The target is SufC from Ezakiella, an ATPase involved in Fe-S cluster assembly. The site combines a stretch of loop with neighbouring helices, offering hydrophobic side chains and polar groups to a 77-residue minibinder. All structures and binding outcomes here come from computation, not experiment.

Target sequence: MLLKLENISASIEDKEILKGINLDVKPGEVHVVMGPNGSGKSTLANVIMNTGGYTVTNGKITFKGEDVTDEGPEKRGRMGMFMSYQNPVDIPGVTLENFIRASMKARDKEVGFFELRDKMDAVMEELHMDPSYKDRYVNVGFSGGEKKKSEILQLLMLEPELAILDETDSGLDVDAIDVVGRGIEKFRERDNSSLIVITHHHEILRHVYSDYVHVIMDGKLVKTGTEDLMQRIDAEGFGFLRG

Starting binder: MTEEFKERMKILLKVVREEEPDFSEEKLEEFMEGAEKRGIDPDSKEFNLLAKNFLADQLGDPKLAEKIMKKYLKKLQ

In silico complex, binder last:
């Protein structure tokens, strides 16, 4: 078992958002999480990564056999978690190359100076990203599409065991769909790469076969299924699950 | 910024200004805010590496940046 959530409840500012979530992710599995706006689906991603200021009020999170419920995002990252940010922020004064090098070193991934640059060039070529961006400050002056490529570059360079992609907003941008989809295809070429994708835009999911589809409503996991469940949600929305 | 980040910024700015008295508080604040918004713990190895890179870039002197970071980390102990 790679990731296990056992009866996870989580709150922010004394408001309970997740209400007893159970989720099992095995190595190499692709899990899709869907739900209406306000259901808690983005909260789930933040709780798994321990970001966003949420507090786990009940339950346990286990990753690679270790209880990480109270561990911060840096330790979860060292253990092999990665989360993409929906709105990646600028970091003036730090080049993209140096940011990735620091992130790799923080994960105990030592690389040679030229080895890192060669790998970055190869991945950037696949993303159609100008290699001169290695020397620009993180996201400063980047278009939205370039910021998305920067996030996917980080995913592919860090090679996590579990990637959490919160793509709830990406369905509004055709270029973002393409970048994320190609990134998923490339990430999945590695053996035992595991993925949680939060989206209801099937265009992204054409790039990957999902093992499970989970629906969250009002902070609860109300249904788990496969491709058939996703197709029904695409056709009918979430109303059939409300009762 | 959180109180933790504000406190770390104050300490780092003081140490930087021992070597570069006119160093911009505003530039340091922008870096600190960027790191905070990406979920980087100000007491982490990742933060320390990023702060060193930031200082090396802003000062144009990687050896001075390393000296400053060593002093900064010593003050936190």
């Amino acid at each position: 078992m790679l990731l296990k959530l056992e009866n996870i409840s989580a709150s922010i500012e004394d408001k309970e958002i997740l209400k007893g979530i159970n989720l099992d992710v095995k190595p190499g599995e692709v899990h899709v999480v869907m739900g209406p706006n306000g259901s808690g689906k983005s909260t789930l991603a933040n709780v798994i990564m321990n970001t966003g200021g949420y507090t786990v009020t009940n339950g346990k999170i286990t990753f690679k056999g270790e209880d990480v419920t109270d561990e911060g995002p840096e330790k979860r990252g060292r253990m092999g978690m990665f989360m993409s940010y929906q709105n990646p922020v600028d970091i003036p004064g730090v080049t993209l190359e140096n940011f990735i090098r620091a992130s790799m070193k923080a994960r105990d991934k030592e690389v040679g100076f030229f080895e890192l640059r060669d790998k970055m060039d190869a991945v950037m070529e696949e993303l159609h990203m100008d290699p001169s961006y290695k020397d620009r400050y993180v996201n400063v002056g980047f278009s939205g599409g370039e910021k998305k490529k920067s996030e996917i570059l980080q995913l592919l360079m860090l090679e996590p065991e579990l990637a959490i992609l919160d793509e709830t907003d990406s369905g509004l941008d055709v270029d973002a769909i393409d970048v994320v989809g190609r990134g998923i295809e490339k990430f999945r070429e590695r053996d035992n790469s595991s993925l949680i994708v939060i989206t209801h835009h099937h265009e992204i999911l054409r790039h990957v076969y999902s093992d499970y589809v989970h629906v969250i409503m009002d902070g609860k996991l109300v249904k788990t299924g496969t491709e058939d469940l996703m197709q029904r949600i695409d056709a009918e929305g979430f109303g059939f699950l409300r009762g | 910024m959180t109180e933790e980040f504000k406190e770390r910024m104050k300490i780092l700015l003081k140490v930087v200004r021992e070597e570069e008295p006119d160093f911009s508080e505003e530039k340091l604040e922008e870096f600190m805010e960027g790191a905070e918004k990406r979920g980087i713990d100000p007491d982490s190895k990742e933060f320390n590496l990023l702060a060193k890179n930031f200082l090396a870039d802003q000062l144009g002197d990687p050896k001075l940046a390393e000296k400053i970071m060593k002093k900064y980390l010593k003050k936190l102990q």

At the start, the binder's second helix lies against target V89, I91 and V94, and its third against N98, F99, A102 and K105. Each round changes the baseline, the best design so far.

Round 1 is R38V+D57E. R38, in the second helix, packs on target V89, I91 and F99, hydrogen-bonds with Y85, V89 and Q154, and forms a salt bridge with E151. D57, in the third, hydrogen-bonds to target Y137. With both changes, the binder is predicted to bind less avidly. The pose shifts: E57 keeps Y137, but V38 meets only F99 and S103. Valine's inability to pair with E151 may contribute.

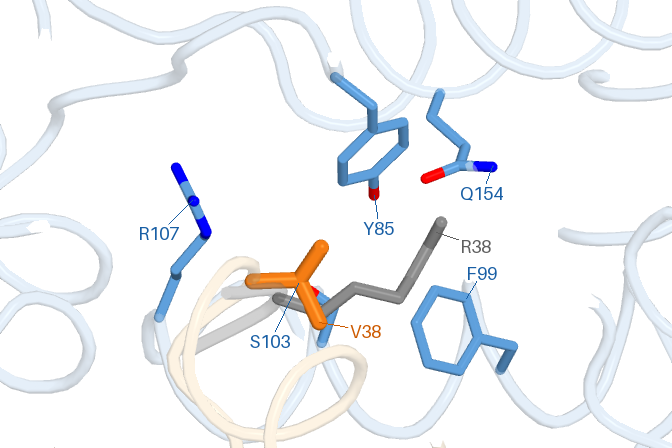
R38V (old side chain gray, new orange) among target Y85, F99, S103, R107 and Q154 (blue), with the old binder overlaid on the new pose. In every panel, a dashed line is a polar contact in that particular model; a bond that most other predictions lack is treated as absent in the text.

Round 2 is E4K+F5Y, at first-helix positions with no steady target contact. Probably, the pair leaves the modelled binder binding more tightly, and it becomes the baseline. Neither new residue touches the target steadily, so contacts do not explain the gain.

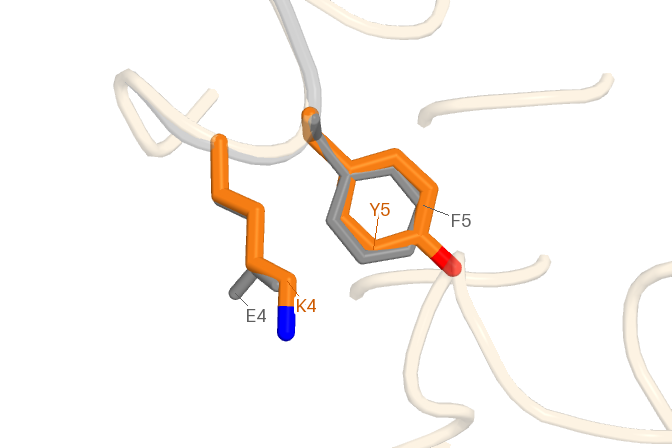
E4K+F5Y, with no target residue close enough to draw.

Round 3 is R38N+N53M+D57Q. R38 pairs with target E151, while third-helix N53 and D57 rest on N98 and Y137. Predicted binding strength seems far lower than for the baseline. No reliable pose emerges, so the cause cannot be traced.

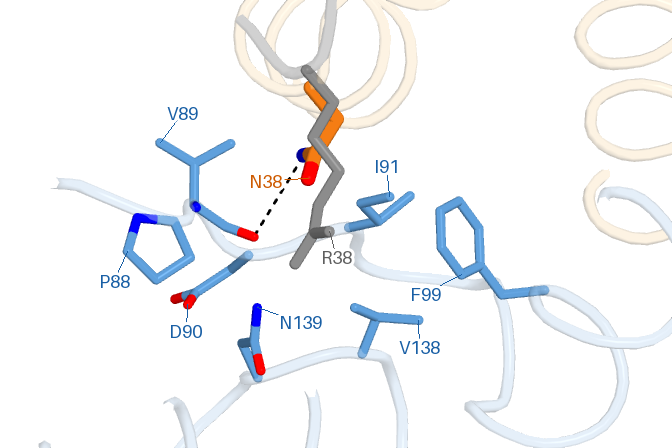
R38N with target P88, V89, D90, I91, F99, V138 and N139.

Round 4 is F31Y+F54Y. F31 packs on target I91 and V94, and F54 on G93. With the tyrosines, the binder is expected to bind far less avidly. It takes a different pose, at target F113 and F114. Added hydroxyls may suit the original nonpolar contacts poorly.

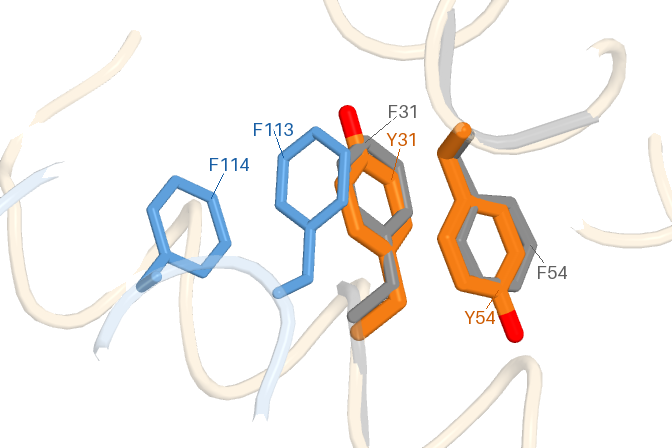
F31Y+F54Y by target F113 and F114, old binder overlaid.

Round 5 is K37R, where the second-helix lysine leans on target V89. The change probably leaves the binder binding less tightly in the model. Arginine keeps both the charge and the V89 contact, so the loss has no evident cause.

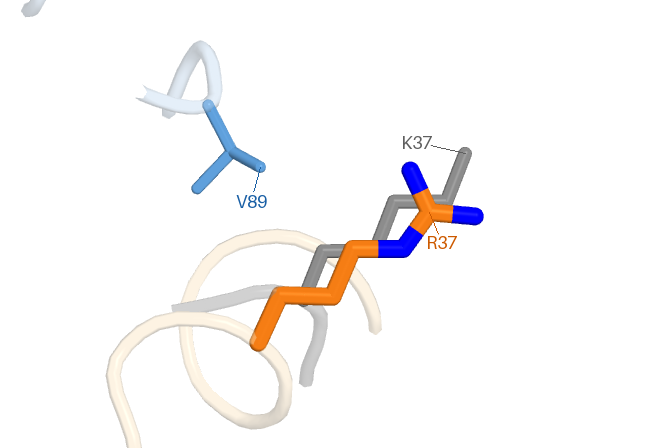
K37R beside target V89.

Round 6 is R38Q, replacing the arginine that lies across target V89, I91 and F99 and pairs with E151. Computed binding strength seems lower than for the baseline. Q38 keeps F99 and hydrogen-bonds with S103, Q154 and R107, but the pose shifts, and binder F31 and K37 lose V94 and V89. Here the new bonds apparently do not repay the lost packing and salt bridge.

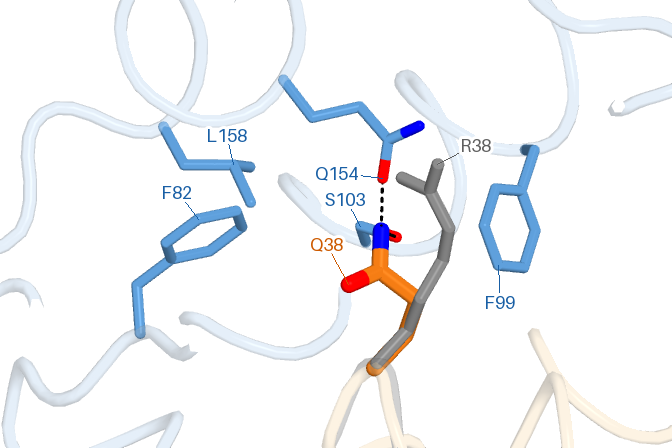
R38Q among target F82, F99, S103, Q154 and L158, old binder overlaid.

Round 7 is L50F. The third-helix leucine packs on target F99 and A102. With phenylalanine, the binder is predicted to bind far less avidly. It relocates, putting F50 on target F113, F114 and R117, which suggests the ring does not fit leucine's space.

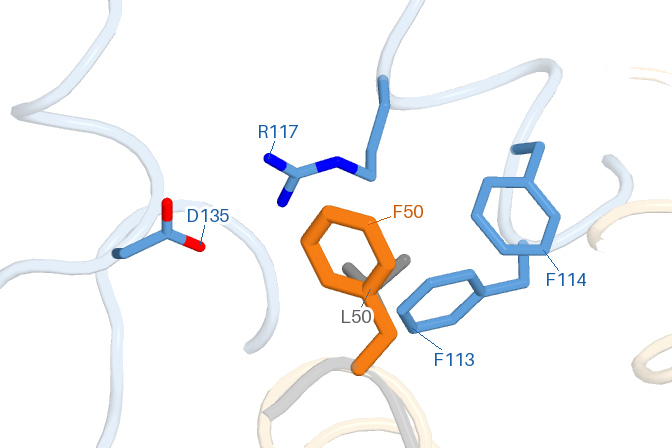
L50F near target F113, F114, R117 and D135, old binder overlaid.

Round 8 is S44N+D57N. Loop residue S44 grazes target E74, and D57 hydrogen-bonds to Y137. Probably, the pair leaves the modelled binder binding far less tightly. In a different pose, N44 has no steady partner and N57 rests on target R101. Losing the aspartate's charge may matter, but it is not tested alone.

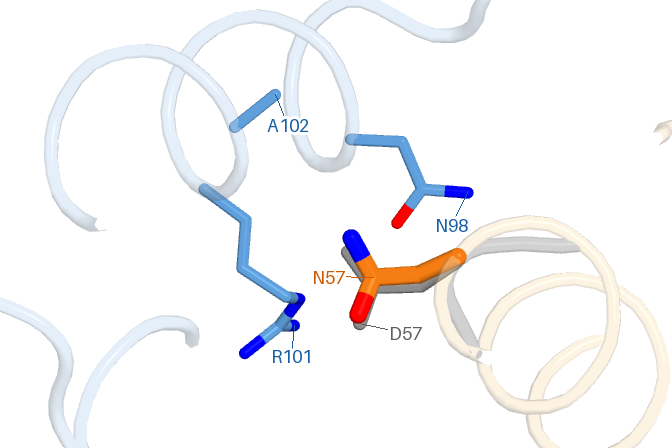
D57N near target N98, R101 and A102, old binder overlaid.

Round 9 is R38H+K45Y. R38 pairs with target E151, and third-helix K45 makes backbone-mediated hydrogen bonds with E74 and K105. Predicted binding strength seems lower than for the baseline. The binder docks elsewhere, with H38 at target F114 and D118 and Y45 lacking steady contact. Trading two flexible cations for rings may undermine the original fit.

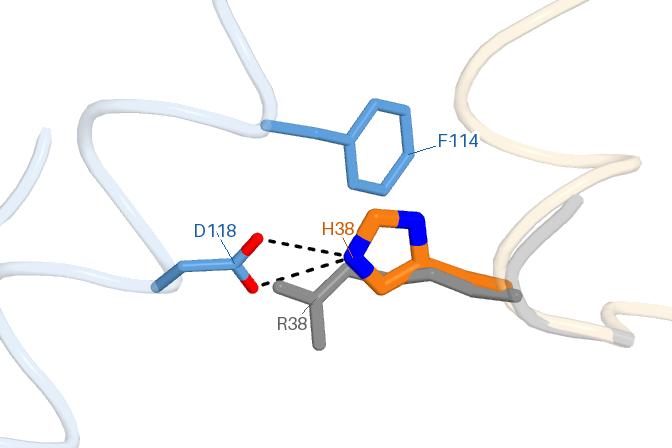
R38H by target F114 and D118, old binder overlaid.

Round 10 is E30Q, at a second-helix position that brushes target P92. With glutamine, the binder is expected to bind about as before, and the baseline stays. Q30 brushes P92 too, so charge probably matters little at this edge.

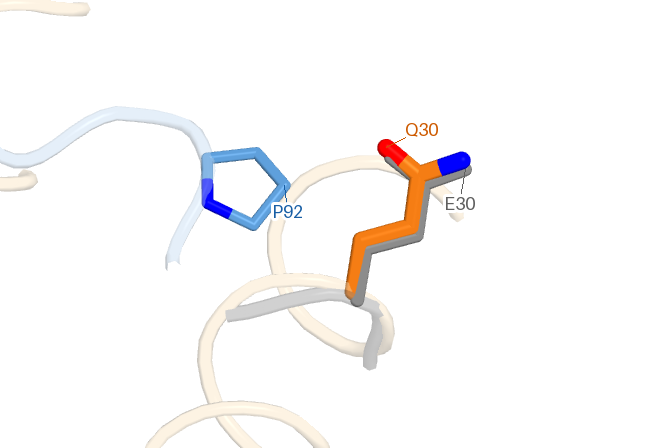
E30Q beside target P92.

Round 11 is E30L+R38E, changing that marginal P92 contact and the partner of target E151. The pair probably leaves the binder binding far less tightly in the model. The pose is different, with L30 making no steady contact and E38 on target F114, close to the like-charged D118. Repulsion from E151 plausibly disfavors the original pose.

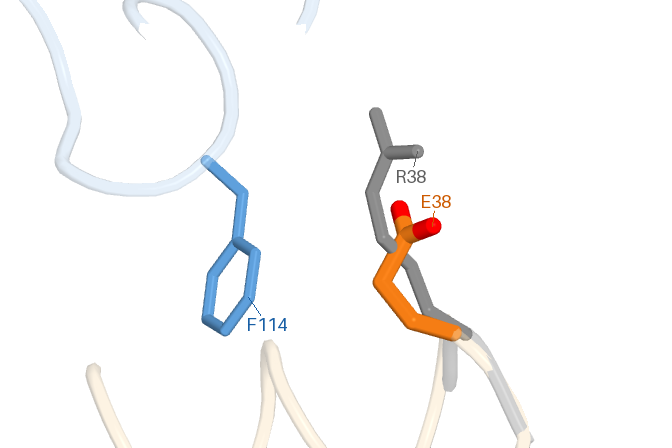
R38E by target F114, old binder overlaid.

Round 12 is G34I+S44Y. Second-helix G34 just reaches target V89, D90 and I91, and S44 grazes E74. Computed binding strength seems far lower than for the baseline. I34 packs on V89, I91 and F99 and Y44 on A106, but the pose shifts and R38 loses its hydrogen bond to V89. The added bulk may displace the helix.

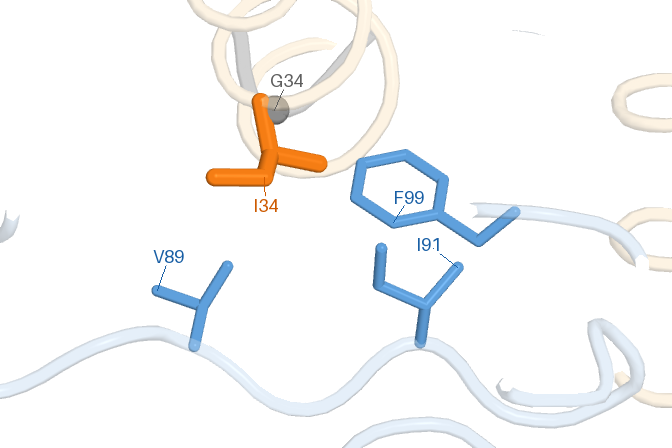
G34I against target V89, I91 and F99, old binder overlaid.

Round 13 is R38K, again replacing the arginine that spans target V89, I91 and F99 to reach E151. With lysine, the binder is predicted to bind more avidly, and this becomes the baseline. K38 keeps the packing and salt bridge and hydrogen-bonds with Y85 and Q154, while binder E46 gains a salt bridge to target R107. The slimmer cation may fit this pose better.

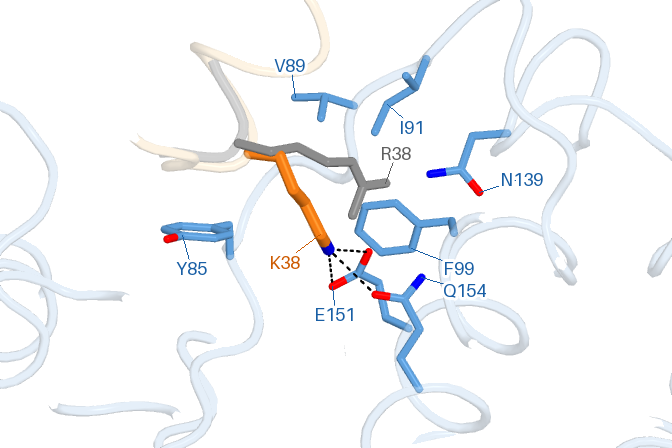
R38K among target Y85, V89, I91, F99, N139, E151 and Q154.

Round 14 is K10E+K37R+K38Q. First-helix K10 has no steady target contact, K37 rests on target V89, and K38 pairs with E151. Probably, the trio leaves the modelled binder binding more tightly, and it is carried forward as the baseline. The pose shifts. R37 packs on Y85 and hydrogen-bonds with Y85 and the N87 backbone, and Q38 bonds with S103, Q154 and R107. Binder K4 now forms a salt bridge with target E74. R37 and Q38 each lost ground alone, so they may need each other, although E10, still out of contact, could contribute.

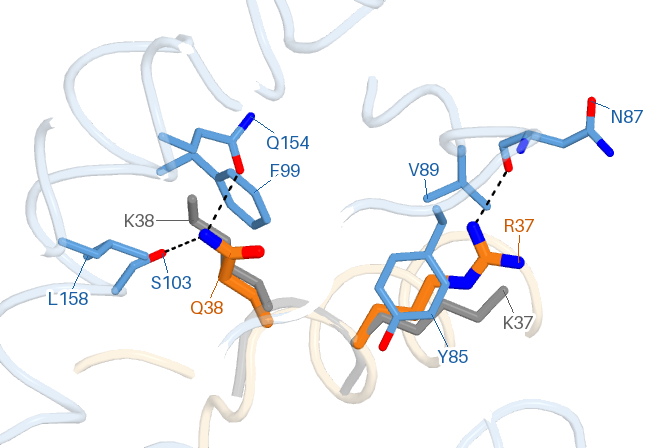
K38Q and K37R among target Y85, N87, V89, F99, S103, Q154 and L158, old binder overlaid.

Round 15 is M1Q+T2S+R37L. Terminal M1 grazes target G53, T2 grazes N50 and P73, and R37 bonds with Y85 and N87. Predicted binding strength seems far lower than for the baseline. Q1 and S2 hydrogen-bond to N50 and E74, but L37 only packs, on T51 and Y85, and K4 loses its salt bridge. The lost polar links may outweigh the new ones.

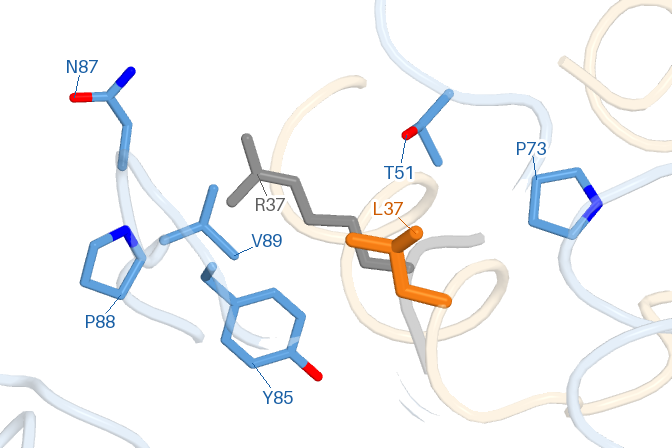
R37L among target T51, P73, Y85, N87, P88 and V89.

Round 16 is T2E+E36R+L50A. T2 lies lightly against target N50 and P73, second-helix E36 packs on P73, and L50 covers V94, F99 and A102. With these changes, the binder is expected to bind far less avidly. E2 and R36 both engage E74, R36 by a salt bridge, while K4 loses its own. A50 scarcely reaches V94, so lost hydrophobic packing is a likely contributor.

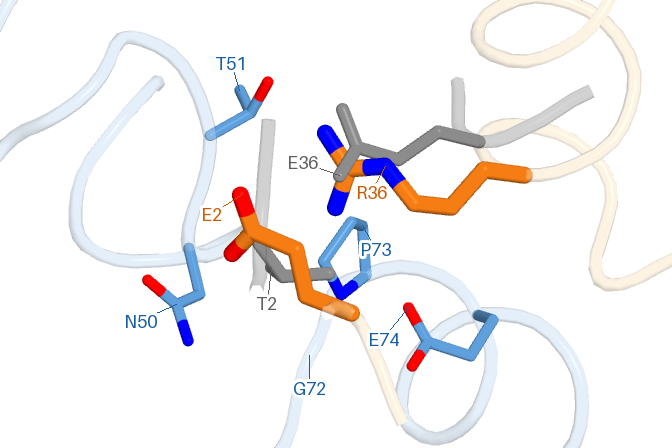
E36R and T2E near target N50, T51, G72, P73 and E74.

Round 17 is E33D+G39V+N53Q. Second-helix E33 packs on target V89, loop residue G39 skims P73, E74 and A106, and N53 skims G93, V94 and N98. The trio probably leaves the binder binding less tightly in the model. D33 hardly reaches V89, and Q53 stays marginal. V39 packs on P73, E74, G77 and R107, but Q38 loses its bond to S103, perhaps because valine crowds the loop.

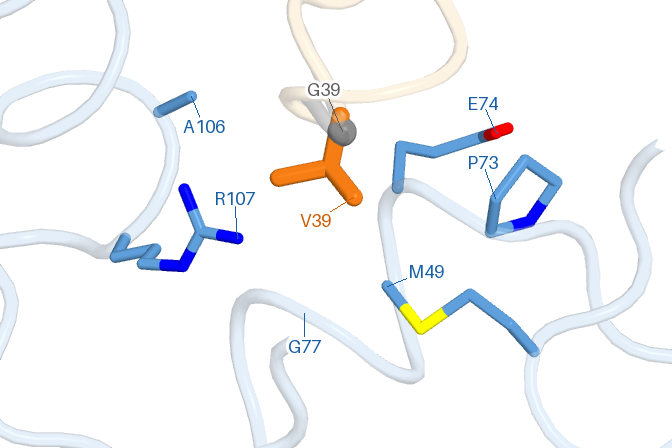
G39V among target M49, P73, E74, G77, A106 and R107.

Round 18 is Y5F+R37K+Q58L. Y5 now packs on target P73 and hydrogen-bonds to E74, R37 bonds with Y85 and N87, and third-helix Q58 brushes P92. Computed binding strength seems far lower than for the baseline. L58 packs on P92, but F5 loses the E74 bond and K37 the N87 bond, suggesting that the hydroxyl, the guanidinium or both matter.

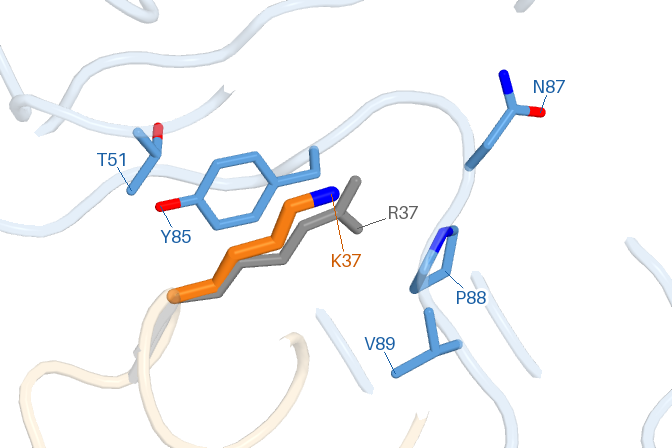
R37K near target T51, Y85, N87, P88 and V89.

The best design is that of round 14, which carries E4K+F5Y+K10E+K37R+R38Q. It has a confidently modelled interface and is predicted to bind far better than the start.

Final binder: MTEKYKERMEILLKVVREEEPDFSEEKLEEFMEGAERQGIDPDSKEFNLLAKNFLADQLGDPKLAEKIMKKYLKKLQ

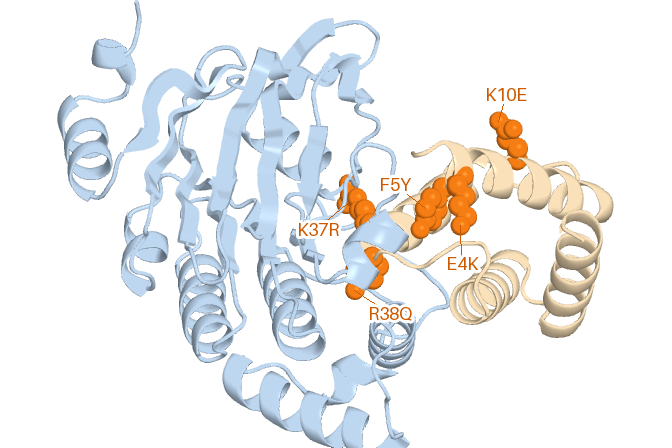
The final complex, target pale blue and binder pale orange, with changed side chains as orange spheres.

On this target, the predictions favor a medium-sized aliphatic residue at binder position 50, with I40 alongside, covering target F99 and A102. They favor keeping F31 and F54 against target I91 and P92, and D57 by P92 and G93. Around this packing, they favor a cation at 4 and a tyrosine at 5 for target E74. Positions 37 and 38 are best chosen together: lysine at 38 suits the pose that reaches E151, while the preferred design has R37 at Y85 and N87 and Q38 at S103 and Q154.

The predictions disfavor a ring at 50 and, with less certainty because those changes came in groups, alanine at 50, tyrosines at 31 and 54, a short or acidic residue at 38, and bulk at glycines 34 and 39. Extra contacts are a poor guide when they come at the cost of existing ones.